Interviewer: What is the starting design, and how does it sit?

The target is a DUF1048 domain-containing protein from Lactobacillales: MKLYKLFGVTENWREEKKEYKAYLKRVDAMPDDYKFVFKEIQDYMWTFSDFTGQKILEALSDLLDMFEEGAANNVDVFTLTGDDVGEFADGIVREVASTWIEDRKSKMNKKIKKFREKQK

The binder is a nanobody: QWQLVESGGGLVQAGGSLRLSCTASGFTVSDGTMAWYRQTAGNEREWVAFIFRSGAKVYAKSVKGRFTISRDNAKNTVYLQMNSLKPEDTAVYYCATFYRSRSNGYSYFYWGQGTPVTVSS

Modelled complex:
């Protein structure tokens, strides 16, 4: 997966490049079981990033904060995610997507309301 | 000094509702991930719900649509609203936090003491 595409093109390229490299180091520093599970979740979530990329980056960052702490305390990664990691990851993606869908619906309804007011 | 104080557990009939509260002291509930777990006798703790720093909420399949996690930042409290309760929801419920703070760099890894919930048929 091309993670640097998840860290967007913004006004401050140099700071975002540093954040991306720091992110990669944090992921790579986790124990193998945490690292594997995190990368699988990240890859799954990335398949939905074309429309929700910034919110997916926020969710991945929050997840990394959580995983690092679980790993540091020798918690089984499956205690954090449950045995069905796919269901856990899907729950995150659907929450992100739900927010995006609601925003788009709201924008459409606003345009429709304006159109109807013009027809009065 | 930091702690998690849970409340709201008890005995309730199937189909009923309960609201669990988890008040934090010594750290801010909006600074990272807060979670609810539950444990039935003879089993390991299982995930119920998370609320991330971003506000994103994730639920286990067995509770989705019936339980709602929420956060009141002014009261530094996390809630679990449990509706349409089933006997299978009978467990000790634990509030938890697991994150490294971005604001101060400290690690938070704490479990509450647990609050028992019994759902009678």
């Amino acid at each position: 997966m091309k993670l640097y595409k998840l860290f967007g093109v913004t006004e401050n390229w140099r700071e975002e490049k540093k954040e991306y490299k720091a992110y990669l180091k944090r992921v790579d520093a986790m124990p193998d079981d945490y690292k594997f599970v995190f990368k699988e979740i990240q890859d799954y979530m990335w398949t939905f990033s074309d429309f929700t990329g910034q919110k997916i980056l926020e969710a991945l960052s929050d997840l990394l904060d959580m995983f690092e702490e679980g790993a540091a305390n020798n918690v089984d990664v499956f205690t954090l995610t449950g045995d069905d990691v796919g269901e856990f990851a899907d729950g995150i993606v659907r929450e992100v997507a739900s927010t995006w869908i609601e925003d788009r619906k709201s924008k459409m309804n606003k345009k429709i309301k304006k159109f109807r007011e013009k027809q009065k | 000094q930091w702690q998690l104080v849970e409340s709201g557990g008890g005995l309730v009939q199937a189909g009923g509702s309960l609201r669990l509260s988890c008040t934090a002291s010594g750290f801010t509930v909006s600074d990272g991930t807060m979670a609810w777990y539950r444990q039935t006798a003879g089993n390991e703790r299982e995930w119920v719900a998370f609320i991330f720093r971003s506000g994103a909420k994730v639920y286990a399949k067995s509770v989705k649509g019936r339980f709602t996690i929420s956060r009141d930042n002014a009261k530094n409290t996390v809630y679990l609203q449990m509706n349409s309760l089933k006997p299978e929801d009978t467990a000790v419920y634990y509030c938890a936090t697991f994150y490294r703070s971005r604001s101060n760099g400290y690690s938070y890894f704490y479990w509450g003491q647990g609050t028992p919930v019994t759902v009678s048929s």

Designer: It lies across acidic helices. Numbering each chain sequentially, binder Thr33, Trp47, Phe50 and Phe98 cover a hydrophobic patch formed by target Met66, Leu80 and Phe88, while arginines in the CDR2 and CDR3 loops pair with target Asp62, Asp65 and Glu69. All structures and substitution effects here are inferred from computed predictions, not measured.

Interviewer: What comes of binder Tyr106 to Gly with Ser107 to Leu, in CDR3?

Designer: The pair is predicted to improve binding and becomes the template, the best design so far. Serine hydrogen-bonds to target Glu69; leucine lies against Glu68, Glu69 and Ala72, with a backbone hydrogen bond to Asn73. Position 106 has no steady contact either way, but may still contribute.

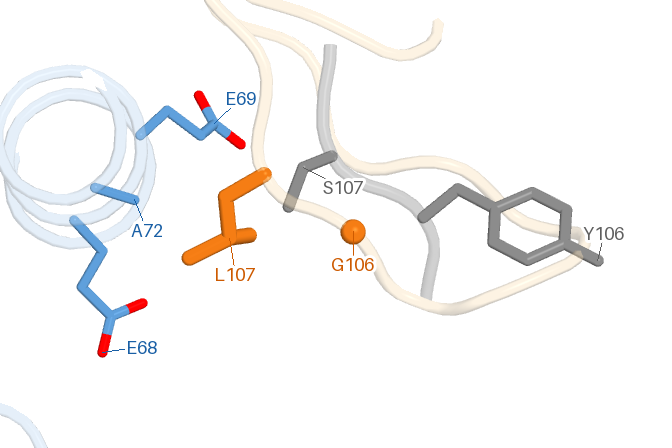
Ser107 to Leu and Tyr106 to Gly, with old side chains gray, new ones orange, and target Glu68, Glu69 and Ala72 blue. In every panel, a dashed line is a polar contact in that particular model; the text counts only contacts that most of the models share.

Interviewer: And Leu107 to Asn?

Designer: That is predicted to impair binding. Asparagine hydrogen-bonds to target Glu69 but gives up Glu68, Ala72 and Asn73. Covering this helix seems worth more than that polar bond.

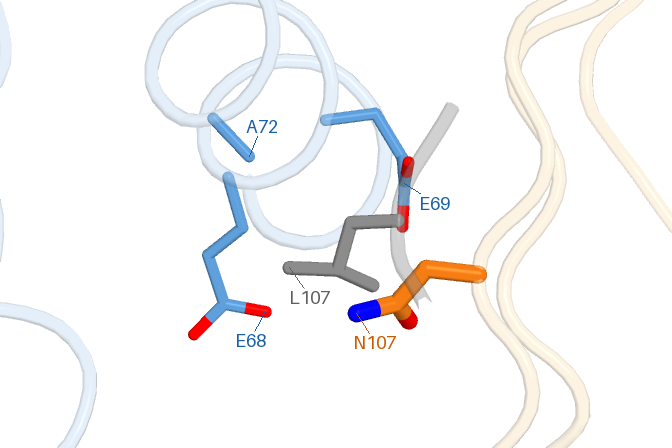
Leu107 to Asn beside target Glu68, Glu69 and Ala72.

Interviewer: What about Phe52 to Tyr with Val58 to Tyr, in CDR2?

Designer: Together they impair predicted binding. Position 52 still meets target Asp62 and Met66, while 58 keeps Ile92 and trades Gly91 for Glu95. The cost could be a hydroxyl near methionine or extra bulk where valine fits against glycine.

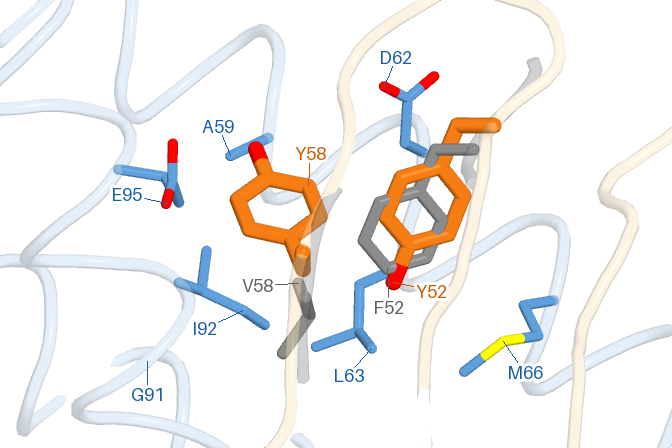
Phe52 to Tyr and Val58 to Tyr near target Asp62, Met66, Gly91, Ile92 and Glu95.

Interviewer: How does Tyr99 to Phe fare, in CDR3?

Designer: It is predicted to improve binding, so Phe99 joins the template. Either ring only grazes target Glu69, so local contacts don't explain the gain. Elsewhere, binder Tyr37 recovers a hydrogen bond to the backbone of target Thr79, and binder Ser54 gains contact with Glu58 and a backbone bond to Asp62.

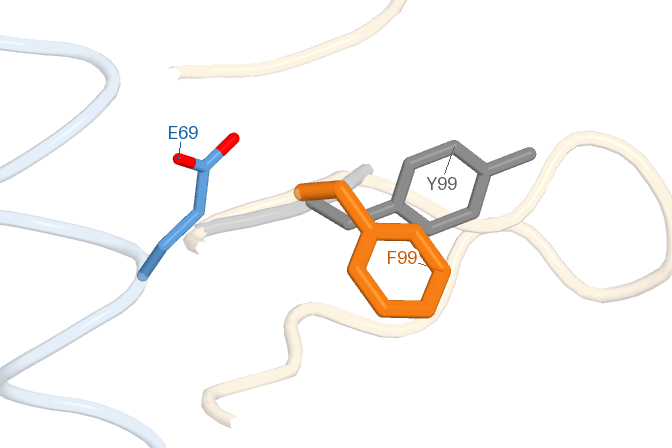
Tyr99 to Phe beside target Glu69.

Interviewer: And Phe52 to Arg?

Designer: Predicted binding is severely impaired, and the nanobody cannot be placed reliably. Phenylalanine rests on target Asp62 and Met66; despite the nearby acid, this site probably needs a nonpolar face.

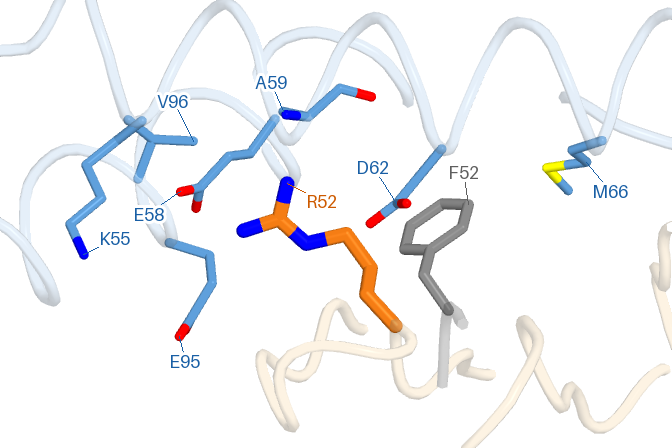
Phe52 to Arg with target Glu58, Asp62, Met66 and Glu95.

Interviewer: What about Phe99 to Arg with Phe109 to Met?

Designer: They are predicted to impair binding greatly, leaving the pose uncertain. The variant removes the ring lying against target Asn73 and Val75 and adds a charge at 99. Either change could be responsible.

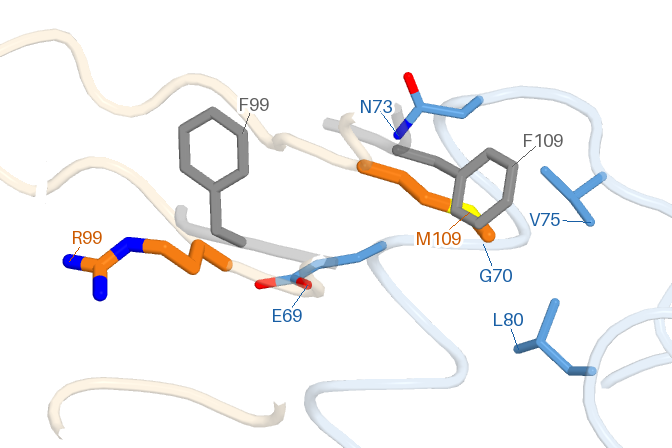
Phe99 to Arg and Phe109 to Met with target Glu69, Asn73 and Val75.

Interviewer: Suppose Ala56 to Leu, in CDR2, accompanies Leu107 to Gly?

Designer: That sharply impairs predicted binding. Alanine only brushes target Asp62 and Glu95, whereas leucine settles against Glu95 and Val96. Binder Gly107, however, offers just a backbone hydrogen bond to target Glu69, and its lost packing may outweigh any gain.

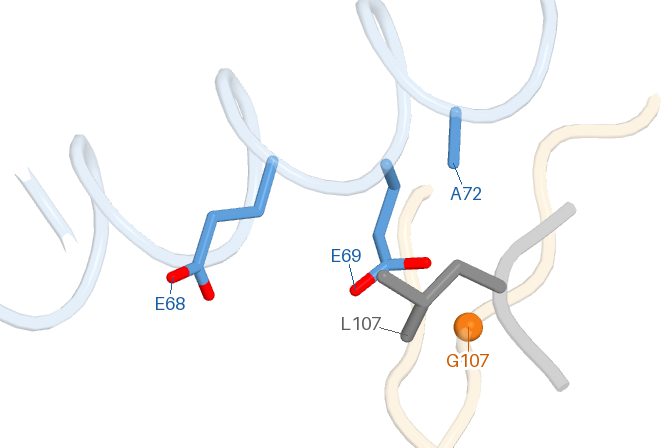
Leu107 to Gly beside target Glu68, Glu69 and Ala72.

Interviewer: And Phe98 to Ser with Tyr108 to Ser?

Designer: Binding is predicted to be heavily impaired, with no dependable placement. Binder Phe98 covers target Met66, Glu69, Gly70 and Leu80, while Tyr108 hardly reaches the target. I suspect the loss of Phe98, though the pair cannot establish that.

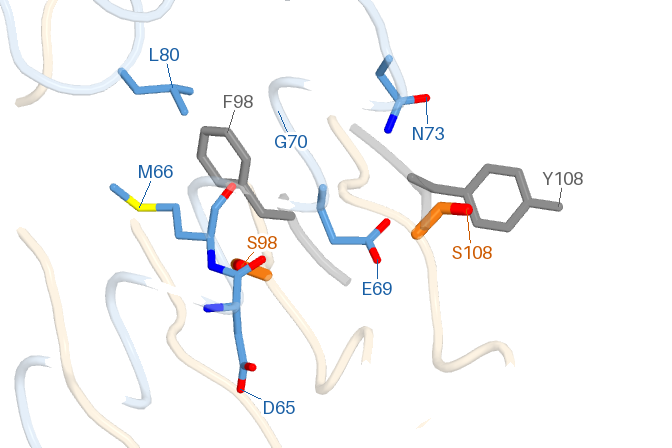
Phe98 to Ser and Tyr108 to Ser with target Met66, Glu69, Gly70 and Leu80.

Interviewer: What does Leu107 to Asn do now that Phe99 is present?

Designer: It is predicted to impair binding strongly. Of leucine's target partners, asparagine keeps only Glu69, here without a hydrogen bond. Binder Thr33 and Phe52 also lose target Met66, suggesting that the disturbance spreads.

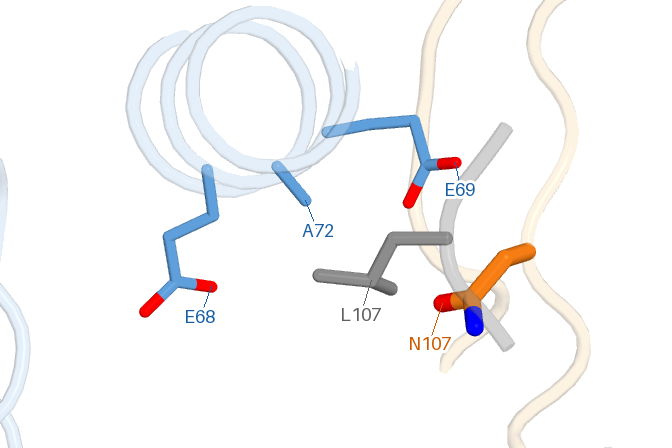
Leu107 to Asn near target Glu68, Glu69 and Ala72.

Interviewer: And Leu107 to Gly alone?

Designer: This greatly impairs predicted binding. Without a side chain, the position merely skims target Glu69 and Asn73. Removing this leucine could therefore account for the earlier result with Leu56.

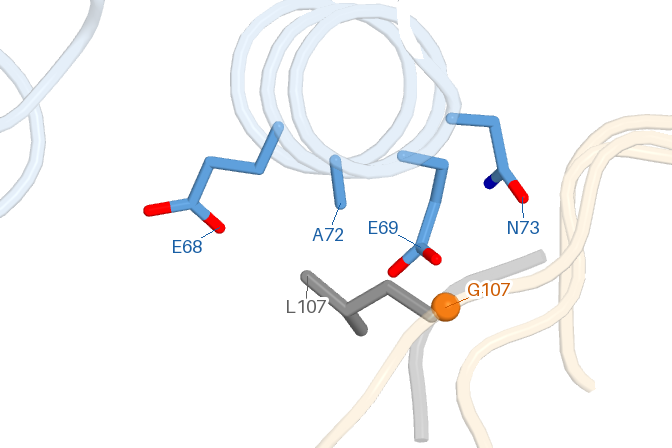
Leu107 to Gly with target Glu68, Glu69, Ala72 and Asn73.

Interviewer: What about Thr33 to Leu, in CDR1?

Designer: It is predicted to impair binding severely, and no trustworthy arrangement emerges. Threonine sits against target Met66, which several binder rings also touch, so a larger side chain may lack room.

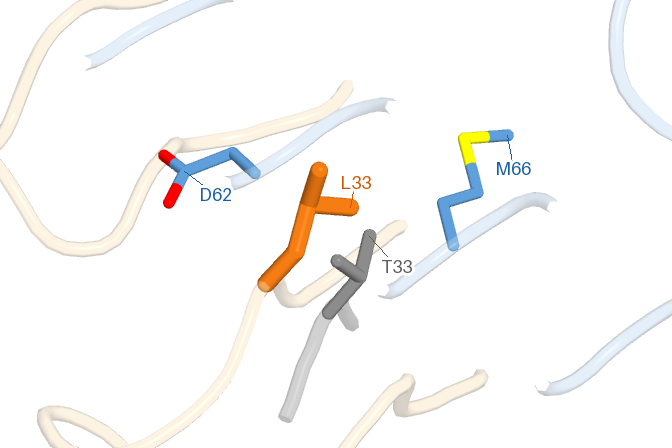
Thr33 to Leu with target Asp62 and Met66.

Interviewer: How does Leu107 to Ile fare?

Designer: Predicted binding is strongly impaired. Isoleucine keeps target Glu69 and Ala72 but loses Glu68 and the backbone bond to Asn73. Hydrophobicity alone seems insufficient; branching next to the backbone may spoil the fit.

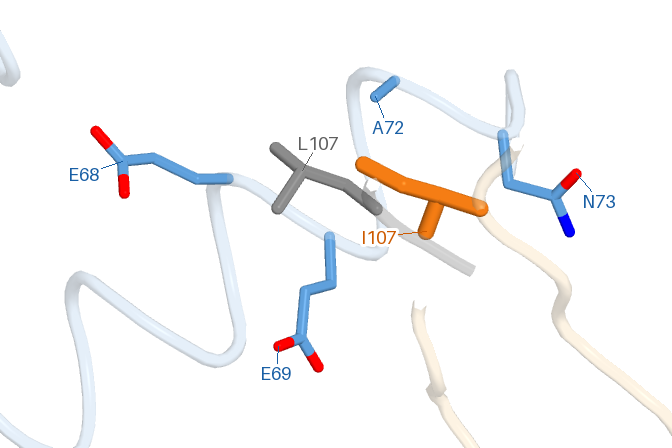
Leu107 to Ile beside target Glu68, Glu69, Ala72 and Asn73.

Interviewer: And Ala56 to Gly with Lys57 to Tyr?

Designer: The pair is predicted to impair binding greatly. Position 56 loses its faint contacts, and 57 leans on target Glu95 instead of making a backbone hydrogen bond to it. Glycine might also loosen the loop, but the effects cannot be separated.

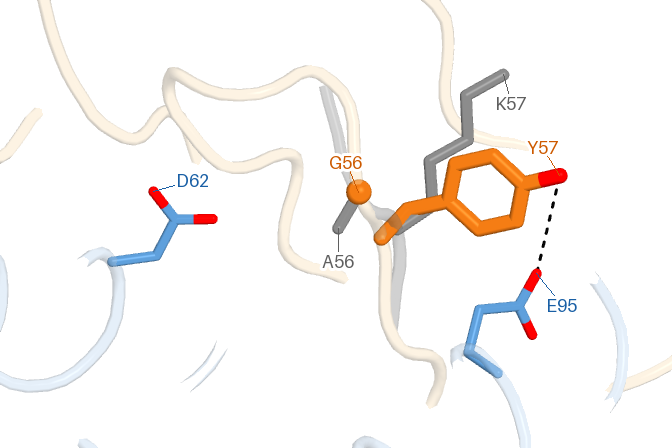
Ala56 to Gly and Lys57 to Tyr near target Asp62 and Glu95.

Interviewer: What follows from Phe52 to Val with Arg53 to Gln?

Designer: They sharply impair predicted binding, and the new contacts are unresolved. Both the ring against target Met66 and the charge paired with Asp65 are removed, and either could matter.

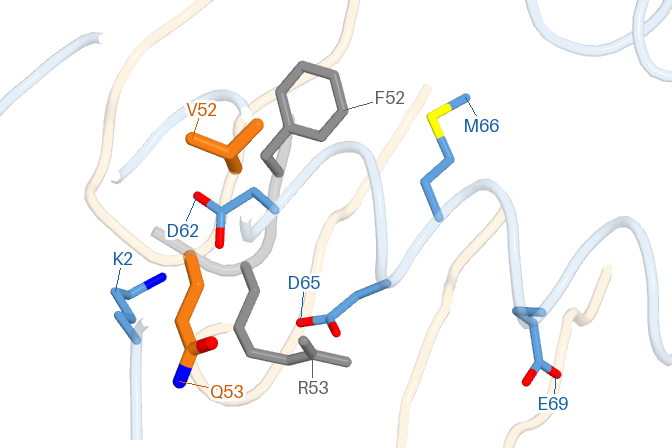
Phe52 to Val and Arg53 to Gln with target Asp62, Asp65 and Met66.

Interviewer: And Phe98 to Ile with Tyr108 to Ile?

Designer: This variant is predicted to impair binding severely, with its position on the target in doubt. As with the serines, both rings are gone. Isoleucine may be unable to span target Met66, Gly70 and Leu80, though binder Tyr108 could also support the loop.

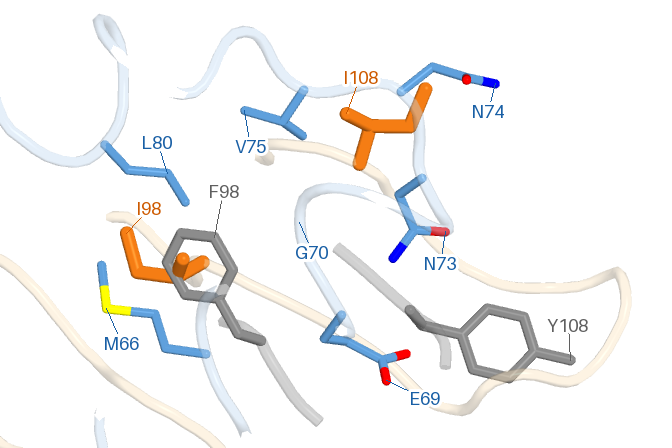
Phe98 to Ile and Tyr108 to Ile with target Met66, Gly70, Asn73 and Leu80.

Interviewer: What about Thr33 to Trp with Val58 to Tyr?

Designer: Modelled binding is greatly impaired, and no clear pose results. Large rings replace compact residues facing target Met66, Gly91 and Ile92. Crowding would fit the earlier variants at both positions.

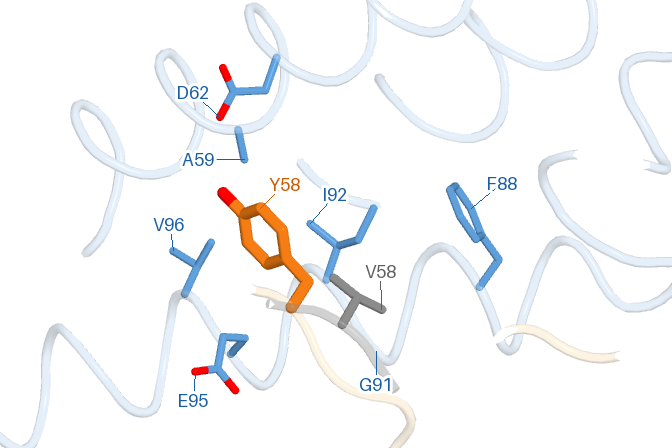
Val58 to Tyr with target Phe88, Gly91, Ile92 and Glu95.

Interviewer: And Ala56 to Tyr?

Designer: It is predicted to improve binding and enters the template. Where alanine scarcely reaches, tyrosine lies against target Glu58, Ala59, Glu95, Val96 and Thr99, and hydrogen-bonds to Glu58. It appears to bridge two helical stretches, with a ring for packing and a hydroxyl suited to acidic surroundings. Binder Phe52 also gains target Leu63 and Ile92.

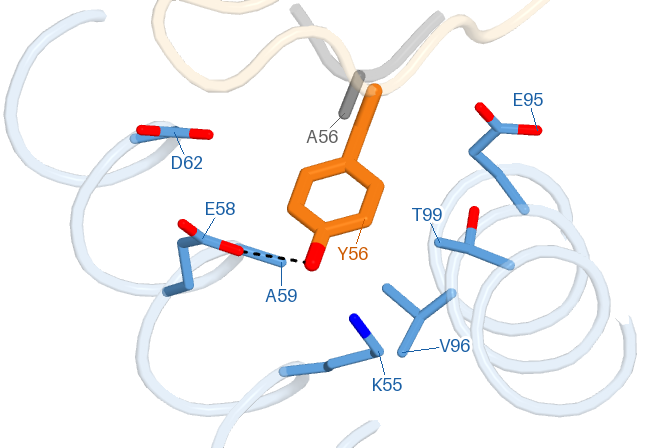
Ala56 to Tyr among target Glu58, Ala59, Glu95, Val96 and Thr99.

Interviewer: Which design is best overall?

Designer: The one carrying Ala56 to Tyr, Tyr99 to Phe, Tyr106 to Gly and Ser107 to Leu. Together they are predicted to improve binding greatly over the start, with a confidently modelled interface.

Its sequence is: QWQLVESGGGLVQAGGSLRLSCTASGFTVSDGTMAWYRQTAGNEREWVAFIFRSGYKVYAKSVKGRFTISRDNAKNTVYLQMNSLKPEDTAVYYCATFFRSRSNGGLYFYWGQGTPVTVSS

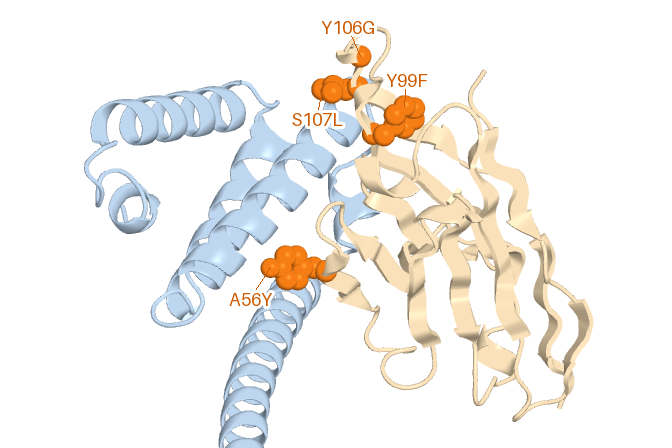
The final complex, with the target pale blue, the binder pale orange and side chains that differ from the start as orange spheres.

Interviewer: So what does this target want from a binder?

Designer: The predictions favor an aromatic center, with binder Trp47, Phe50, Phe52 and Phe98 over target Met66, Leu80, Phe88 and Ile92, flanked by the binder's compact Thr33 and Val58. At the edges, they favor tyrosine at 56 between target Glu58 and Val96, leucine at 107 along Glu68, Glu69 and Ala72, and phenylalanine over tyrosine at 99. The best design also keeps binder Phe109 on target Val75, Arg53 paired with Asp62 and Asp65, and a backbone bond from Lys57 to Glu95.

They argue against enlarging binder position 33, replacing Leu107 even with isoleucine, and stripping the rings from 98 and 108 together. Although the surface is acidic, they also disfavor trading Phe52 for arginine: close packing appears to matter more there than added charge.